# Shaping a minibinder for a Nannocystis DUF664 protein

The target is a DUF664 domain-containing protein from Nannocystis, and the sequence used here may be a single domain of it. Its binding site spans several helices and nearby loops, where acidic side chains lie beside nonpolar ones.

Target sequence: MAPRYRLFALLAETQPDGAALARRLTDLDAEALLELAADVVDASADVRSSWEGPLDASGKYYWSEDSTEDLTGWIVAQGEAFWRAAVGASDEQLMALAPEYHRERADGRSARWNGRTPHLGGLVHAAYTARFADVEDYFDGLARVLDARAGDHA

The binder is a helical miniprotein of 90 residues.

Starting sequence: SKQASKAELRRLLYRVDILFESVARREAAAGGDEARLKELMDLRFQLMHVNFLIKRALYRVKKSDDPDVEPEESDVKGYHESLKAIRIAL

Here is the predicted structure of the unmutated complex.
Amino acid sequence: MAPRYRLFALLAETQPDGAALARRLTDLDAEALLELAADVVDASADVRSSWEGPLDASGKYYWSEDSTEDLTGWIVAQGEAFWRAAVGASDEQLMALAPEYHRERADGRSARWNGRTPHLGGLVHAAYTARFADVEDYFDGLARVLDARAGDHA
Amino acid sequence: SKQASKAELRRLLYRVDILFESVARREAAAGGDEARLKELMDLRFQLMHVNFLIKRALYRVKKSDDPDVEPEESDVKGYHESLKAIRIAL
């Protein structure tokens, strides 16, 4: 079955090896990197909601906009199967992921990657900037790609 | 569906955030060009306004008991066109 986003094919080819992922990014051209960044945005949008507030009655896990973005990126980086389950999940089911996410932040050990879950947006941004900052600003390029995708959705 | 509407509005909010970054980089690069800095400030305020409208639309979708509630199609098209116009102006 073809993946929903090309990003997920890249994750499937490199998991659990974050170093392999980083090396693959250095081989991609500017447009390919911008398309991957746009995939991270689109995959994130598919799972991210406007959840805010405490995750439980104790308030131990607070769901701020920043925390929601961080958890969303973490979900996308777990790979397509995990992401697909999250897209279909209720708010309650998504909140149940917070303990695993917080455990990884505390001990640095992912269930699905050697070491920490990669920060996909950051890795793509860094790989782009290392080689292509003089060609087109990353955010200008990303905005252009996302704008083009929005036109195709119309 | 309510979830699809949230995703669409969230995608627009990501574009807003990315455009804020583009504005900030252009401000840093303006080199004291006051006319350019004024243009960028005007664009920043336009972004702030669109950001507010999109967040308000998300809040309305969140508050609705109707699982099929969606933002008005003309509103979403308007947000898209506003963001496109800001990007082109940059």

Each trial makes one mutation in the template, meaning the best binder so far. All structures and outcomes are computed, so the effects on binding, however believable, remain unmeasured predictions.

## The early turns of helix 1 and the end of helix 3

Problem 1: Binder Lys6, early in helix 1, rests against target Ser49. What happens on changing lysine 6 to glutamine?

Solution: The score is essentially unchanged, and the template stays. Gln6 still touches Ser49 and adds a hydrogen bond to its backbone, which suggests that this contact needs no positive charge.

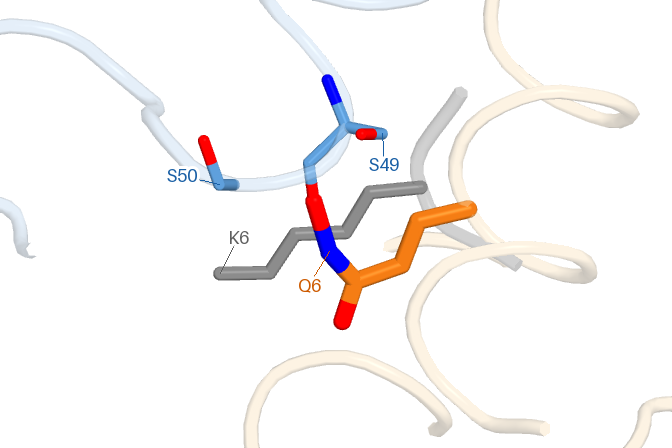
Lysine 6 to glutamine beside target Ser49 and Ser50, with the old side chain gray, the new one orange and target residues blue. In every panel, a dashed line is a polar contact in that particular model; only those that persist from model to model count as bonds in the text.

Problem 2: Further along helix 1, binder Arg11 forms salt bridges with target Asp42 and Asp46 and touches Ala45. How does arginine 11 to tyrosine fare?

Solution: It is far inferior by the score and is dropped. Tyr11 meets target Val41, Asp42 and Leu146, hydrogen bonding to the Leu146 backbone, but both salt bridges vanish. Binder Tyr14 also loses its hydrogen bond to target Glu69, and binder Asp17 ends up near that like charge. A neutral ring appears to be a poor trade for a cation between two acids.

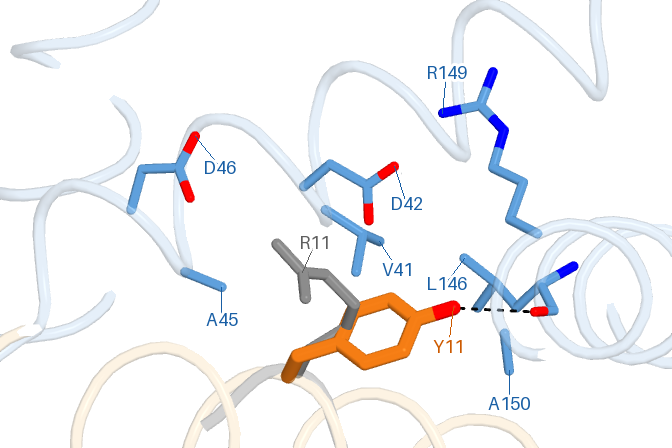
Arginine 11 to tyrosine among target Val41, Asp42, Ala45, Asp46 and Leu146.

Problem 3: In helix 3, binder Arg87 lies against target Ala143, Arg144 and Asp147, forming a salt bridge with the aspartate. What does arginine 87 to leucine do?

Solution: Predicted affinity holds about level, and the template keeps arginine. Leu87 touches Ala143 and Asp147, while binder Lys84 gains a salt bridge to Asp147. That neighbor may make up for the missing charge.

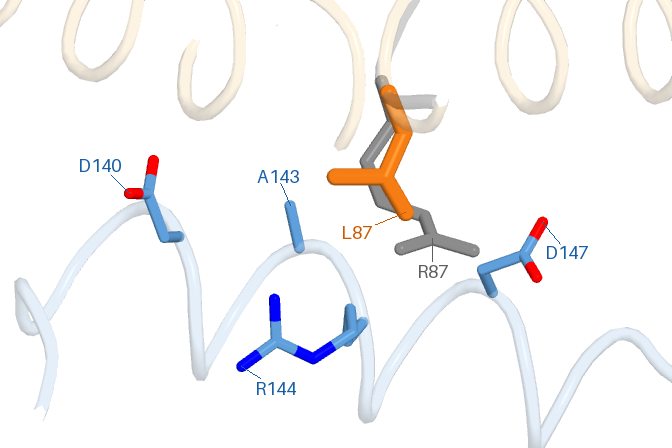
Arginine 87 to leucine, facing target Asp140, Ala143, Arg144 and Asp147.

## Along the face of helix 1

Problem 4: Binder Arg11 pairs with target Asp42 and Asp46. What comes of a shorter polar side chain, arginine 11 to asparagine?

Solution: This mutation is expected to reduce affinity sharply and is discarded. The binder cannot be placed reliably on the target, so its new contacts are unknown. Losing both charge and reach is a plausible cause.

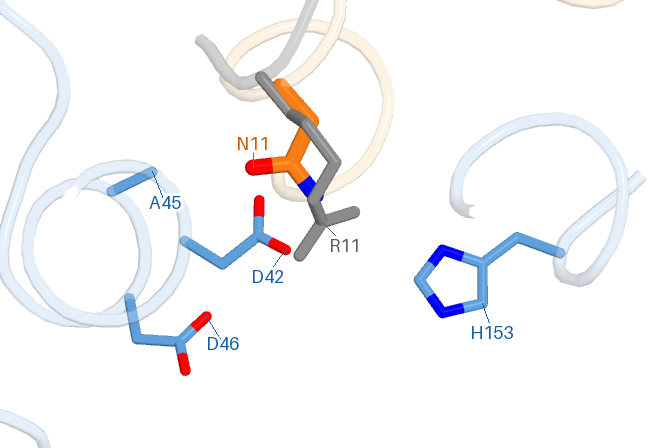
Arginine 11 to asparagine, with target Asp42, Ala45, Asp46 and His153.

Problem 5: Binder Tyr14 nestles against target Val41, Ser44, Ala45 and Glu69, and hydrogen bonds to the glutamate. How does tyrosine 14 to leucine compare?

Solution: By the score it is greatly inferior, so tyrosine stays. Leu14 retains only the Val41 contact. Elsewhere, binder Arg10 leaves target Arg48 as binder Gln3 meets it, binder Leu13 reaches target Trp51, and binder Asp17 nears the negative Glu69. Tyrosine probably suits this partly polar patch because its ring covers the surface while its hydroxyl can bond to the acid.

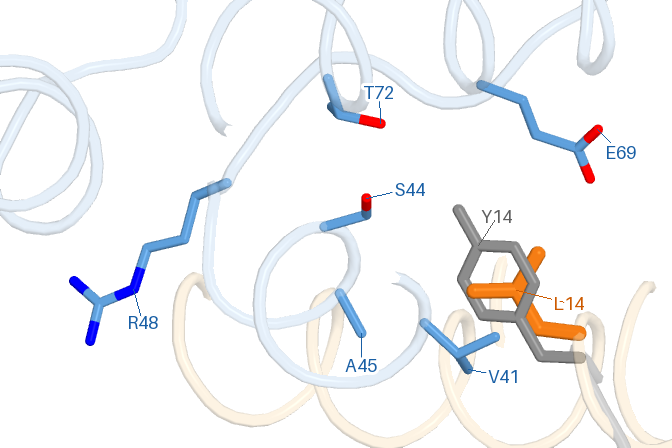
Tyrosine 14 to leucine near target Val41, Ser44, Ala45 and Glu69.

Problem 6: At the far end of helix 1, binder Arg26 makes a salt bridge with target Asp140. What follows from arginine 26 to lysine?

Solution: The variant is superior by the score and becomes the template. Lys26 makes the same salt bridge, using a compact amine in place of the broad guanidinium group. The contacts do not explain the gain.

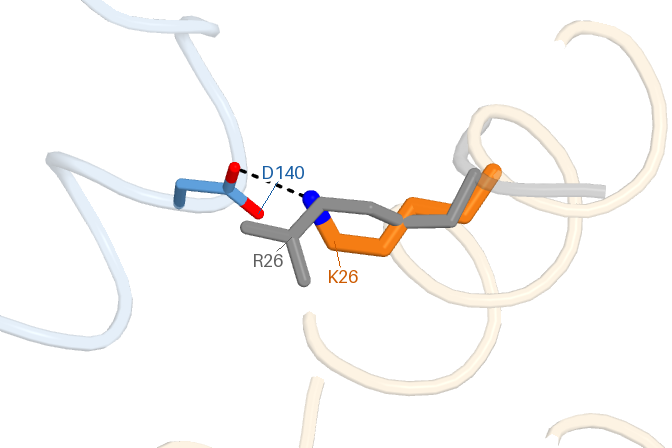
Arginine 26 to lysine opposite target Asp140.

## Helix 3 opposite target Asp147

Problem 7: Binder Arg87 touches target Ala143, the positive Arg144 and its salt bridge partner Asp147. In the Lys26 template, what is the effect of arginine 87 to glutamate?

Solution: The charge reversal is expected to reduce affinity greatly and is not kept. No dependable bound arrangement emerges. Repulsion from Asp147 may outweigh any attraction to Arg144.

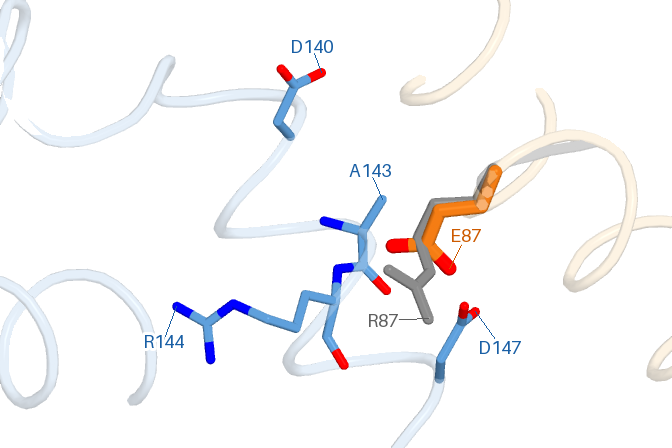
Arginine 87 to glutamate, overlaid on the earlier design's pose, with target Asp140, Ala143, Arg144 and Asp147.

Problem 8: Binder Arg87 offers target Asp147 a positive charge, which lysine also carries. What happens with arginine 87 to lysine?

Solution: The result is far inferior by the score, and arginine remains. Lys87 touches target Ala143 and Arg144 but loses Asp147 entirely. Since leucine was tolerated with Lys84 bridging to that aspartate, engaging Asp147 seems to matter more than simply having a charge at position 87.

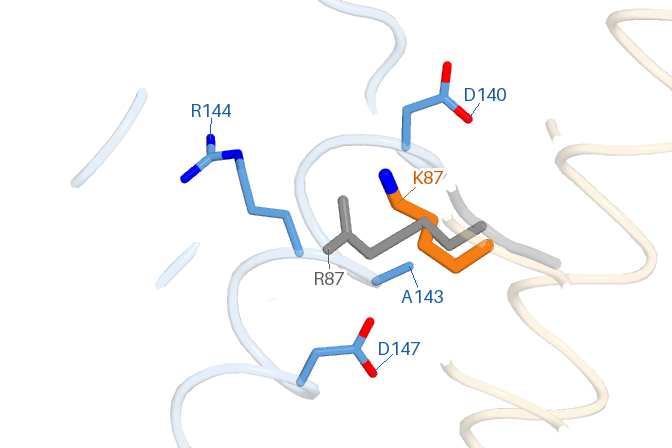
Arginine 87 to lysine alongside target Ala143, Arg144 and Asp147.

## Helix 1 around target Ala45

Problem 9: Binder Arg10 leans on target Ala45 and Arg48, putting two positive charges close together. How does arginine 10 to tyrosine turn out?

Solution: It is expected to enhance affinity, and Tyr10 joins Lys26 in the template. The tyrosine keeps both contacts and hydrogen bonds to Arg48, although binder Lys62 loses a hydrogen bond to the backbone of target Glu52. The likely benefit is that a repulsive neighbor of Arg48 becomes a bonding partner.

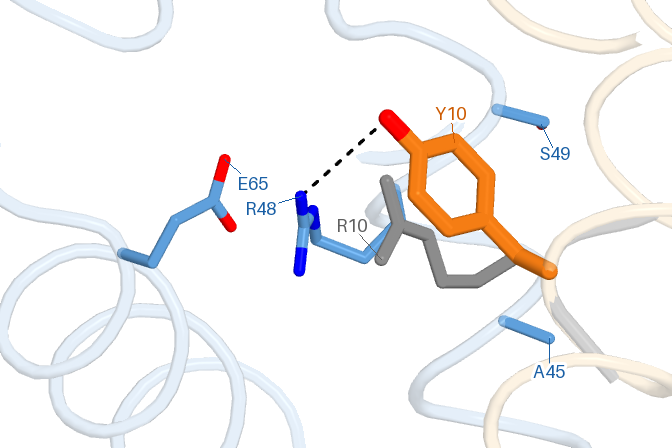
Arginine 10 to tyrosine, with target Ala45, Arg48, Ser49 and Glu65.

Problem 10: In this template, binder Arg11 touches target Ala45 and forms a salt bridge with Asp46. What does arginine 11 to asparagine do in this setting?

Solution: It is inferior by the score and is set aside. Asn11 hydrogen bonds to target Asp42 but gives up Ala45 and Asp46. A neutral hydrogen bond apparently cannot replace the packing and charge pairing.

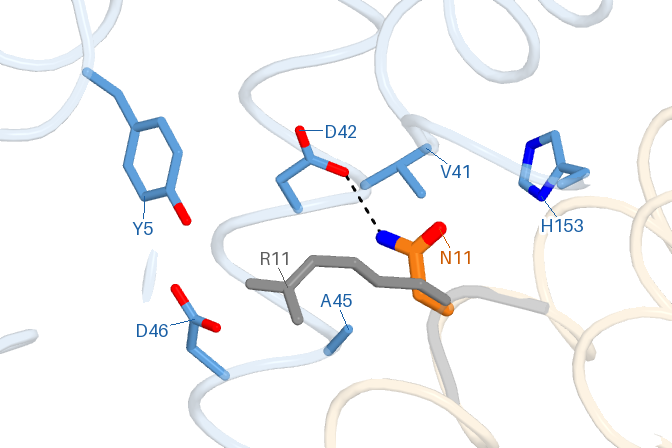
Arginine 11 to asparagine near target Tyr5, Val41, Asp42, Ala45 and Asp46.

## The two ends of helix 1

Problem 11: Binder Arg25 lies against target Asp137 and Phe139, with a salt bridge to the aspartate. What results from arginine 25 to glutamine?

Solution: The score is about the same, leaving the template as it is. Gln25 keeps only the Phe139 contact, so the salt bridge seems to contribute little on balance.

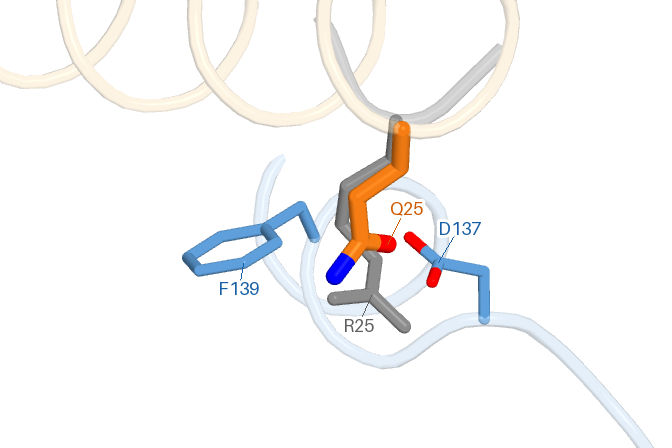
Arginine 25 to glutamine beside target Asp137 and Phe139.

Problem 12: Binder Lys6 now touches target Ser49, hydrogen bonds to the backbones of Ser49 and Trp51, and pairs with Glu52. How does lysine 6 to isoleucine fare?

Solution: Little change in affinity is expected, and lysine stays. Ile6 keeps just the packing against Ser49, while binder Lys62 gains a hydrogen bond to the Trp51 backbone. As with glutamine earlier, this position appears permissive, perhaps because water competes for its polar contacts.

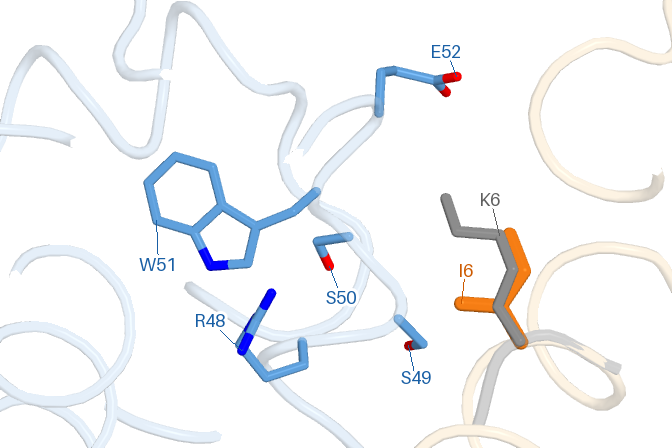
Lysine 6 to isoleucine along target Arg48, Ser49, Ser50, Trp51 and Glu52.

Problem 13: Binder Gln3 sits against target Ser49 and hydrogen bonds to it, to Ser50 and to the backbone of Val87. What about glutamine 3 to serine?

Solution: The two designs are comparable by the score, so the template is unchanged. The shorter Ser3 only grazes Ser49. Hydrogen bonds so near the chain's beginning may be too fleeting to add much.

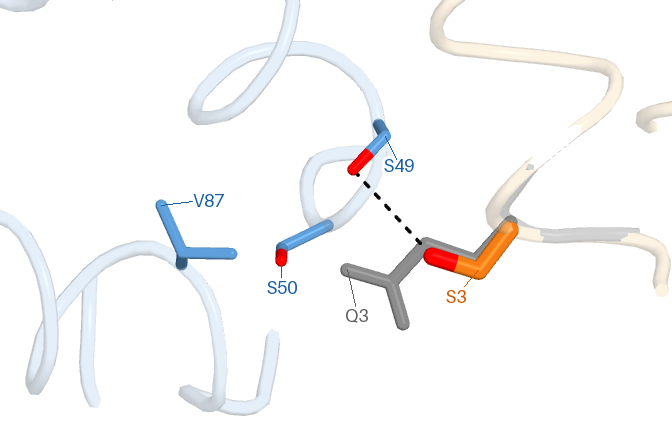
Glutamine 3 to serine, with target Ser49, Ser50 and Val87.

## Contacts across helices 1 and 3

Problem 14: Binder Arg87 still spans target Ala143 and Arg144 and pairs with Asp147. What does an aromatic ring bring, with arginine 87 to tyrosine?

Solution: A large reduction in affinity is predicted, and the mutation is dropped. Tyr87 touches Ala143 and Arg144 but misses Asp147. Binder His80 gains contact with target Ala150, while binder Arg11 slips off target Ala45. As with lysine, the uncompensated loss of Asp147 is the probable cost.

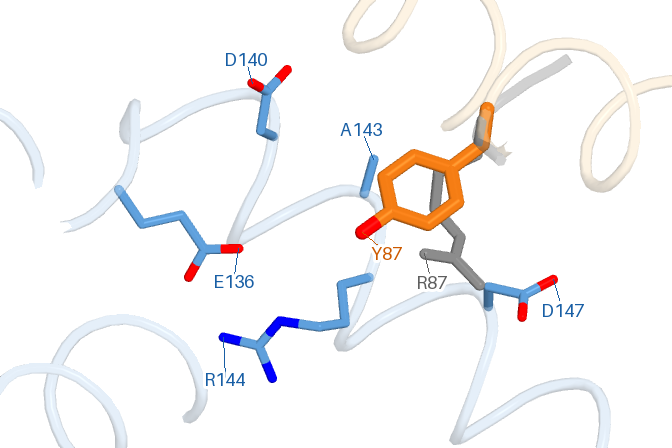
Arginine 87 to tyrosine among target Asp140, Ala143, Arg144 and Asp147.

Problem 15: Binder Arg11 reaches target Ala45 and Asp46. Glutamine is one carbon longer than asparagine, so how does arginine 11 to glutamine compare with the template?

Solution: It proves far inferior by the score, and arginine is retained. Gln11 merely brushes target Asp42, Ala45 and Leu146, and binder Tyr14 loses its packing and hydrogen bond with target Glu69. Every replacement tried here is neutral, which points to a need for positive charge beside these aspartates.

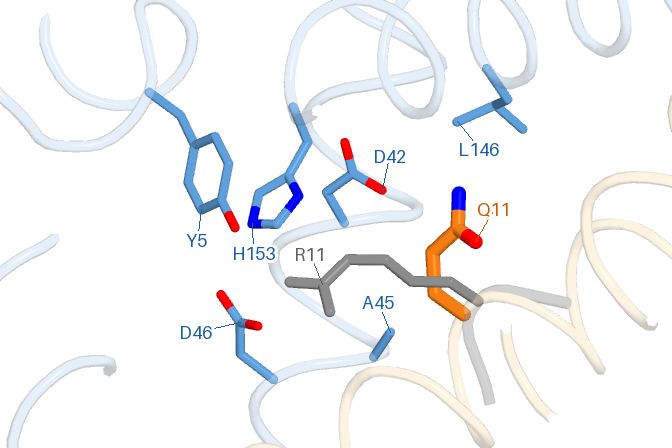
Arginine 11 to glutamine near target Asp42, Ala45, Asp46 and Leu146.

Problem 16: In helix 1, binder Glu21 rests on the ring of target Phe139. What is the effect of a nonpolar side chain, glutamate 21 to isoleucine?

Solution: Predicted affinity is much the same, and the mutation is not adopted. Ile21 also rests on Phe139, and binder Arg11 gains a hydrogen bond to target Tyr5. The carbon portion of glutamate may already supply the packing this spot can use.

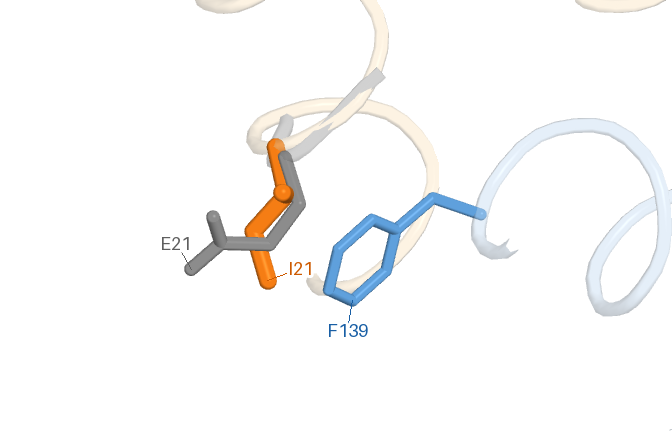
Glutamate 21 to isoleucine against target Phe139.

## The whole interface

The best design carries two mutations, arginine 26 to lysine and arginine 10 to tyrosine. It is far superior to the starting design by the score, and its interface is predicted with confidence.

Final sequence: SKQASKAELYRLLYRVDILFESVARKEAAAGGDEARLKELMDLRFQLMHVNFLIKRALYRVKKSDDPDVEPEESDVKGYHESLKAIRIAL

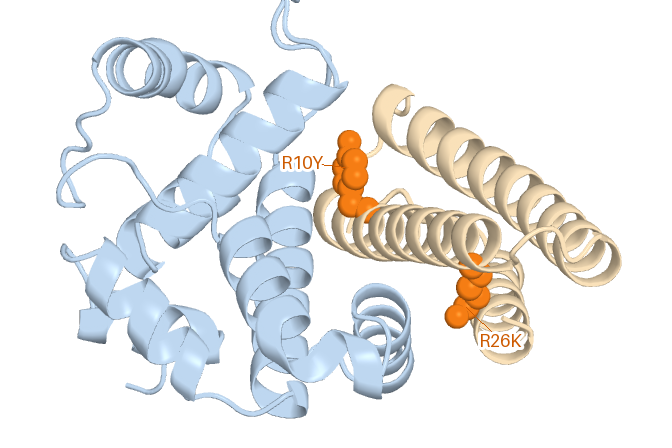
The final complex, with the target pale blue, the binder pale orange and the changed side chains, Tyr10 and Lys26, as orange spheres.

The predictions favor a binder anchored by three residues. Arg11 supplies a long, positive side chain near target Asp42 and Asp46. Tyr14 lays a ring over target Val41, Ser44 and Ala45 and bonds to Glu69. Arg87 engages target Asp147, and its only tolerated substitute is leucine, seen with a new salt bridge from binder Lys84. Binder Ile18 and Leu19 cover nonpolar surface around target Ala143, though no trial tests them.

The predictions also prefer tyrosine at binder position 10, as a neutral hydrogen bonding partner for target Arg48, and lysine over arginine at position 26, opposite target Asp140. Binder positions 3, 6, 21 and 25 accept the replacements tried, even where polar contacts disappear. The changes they disfavor are neutralizing position 11, trading the ring at 14 for leucine, and putting glutamate, lysine or tyrosine at 87.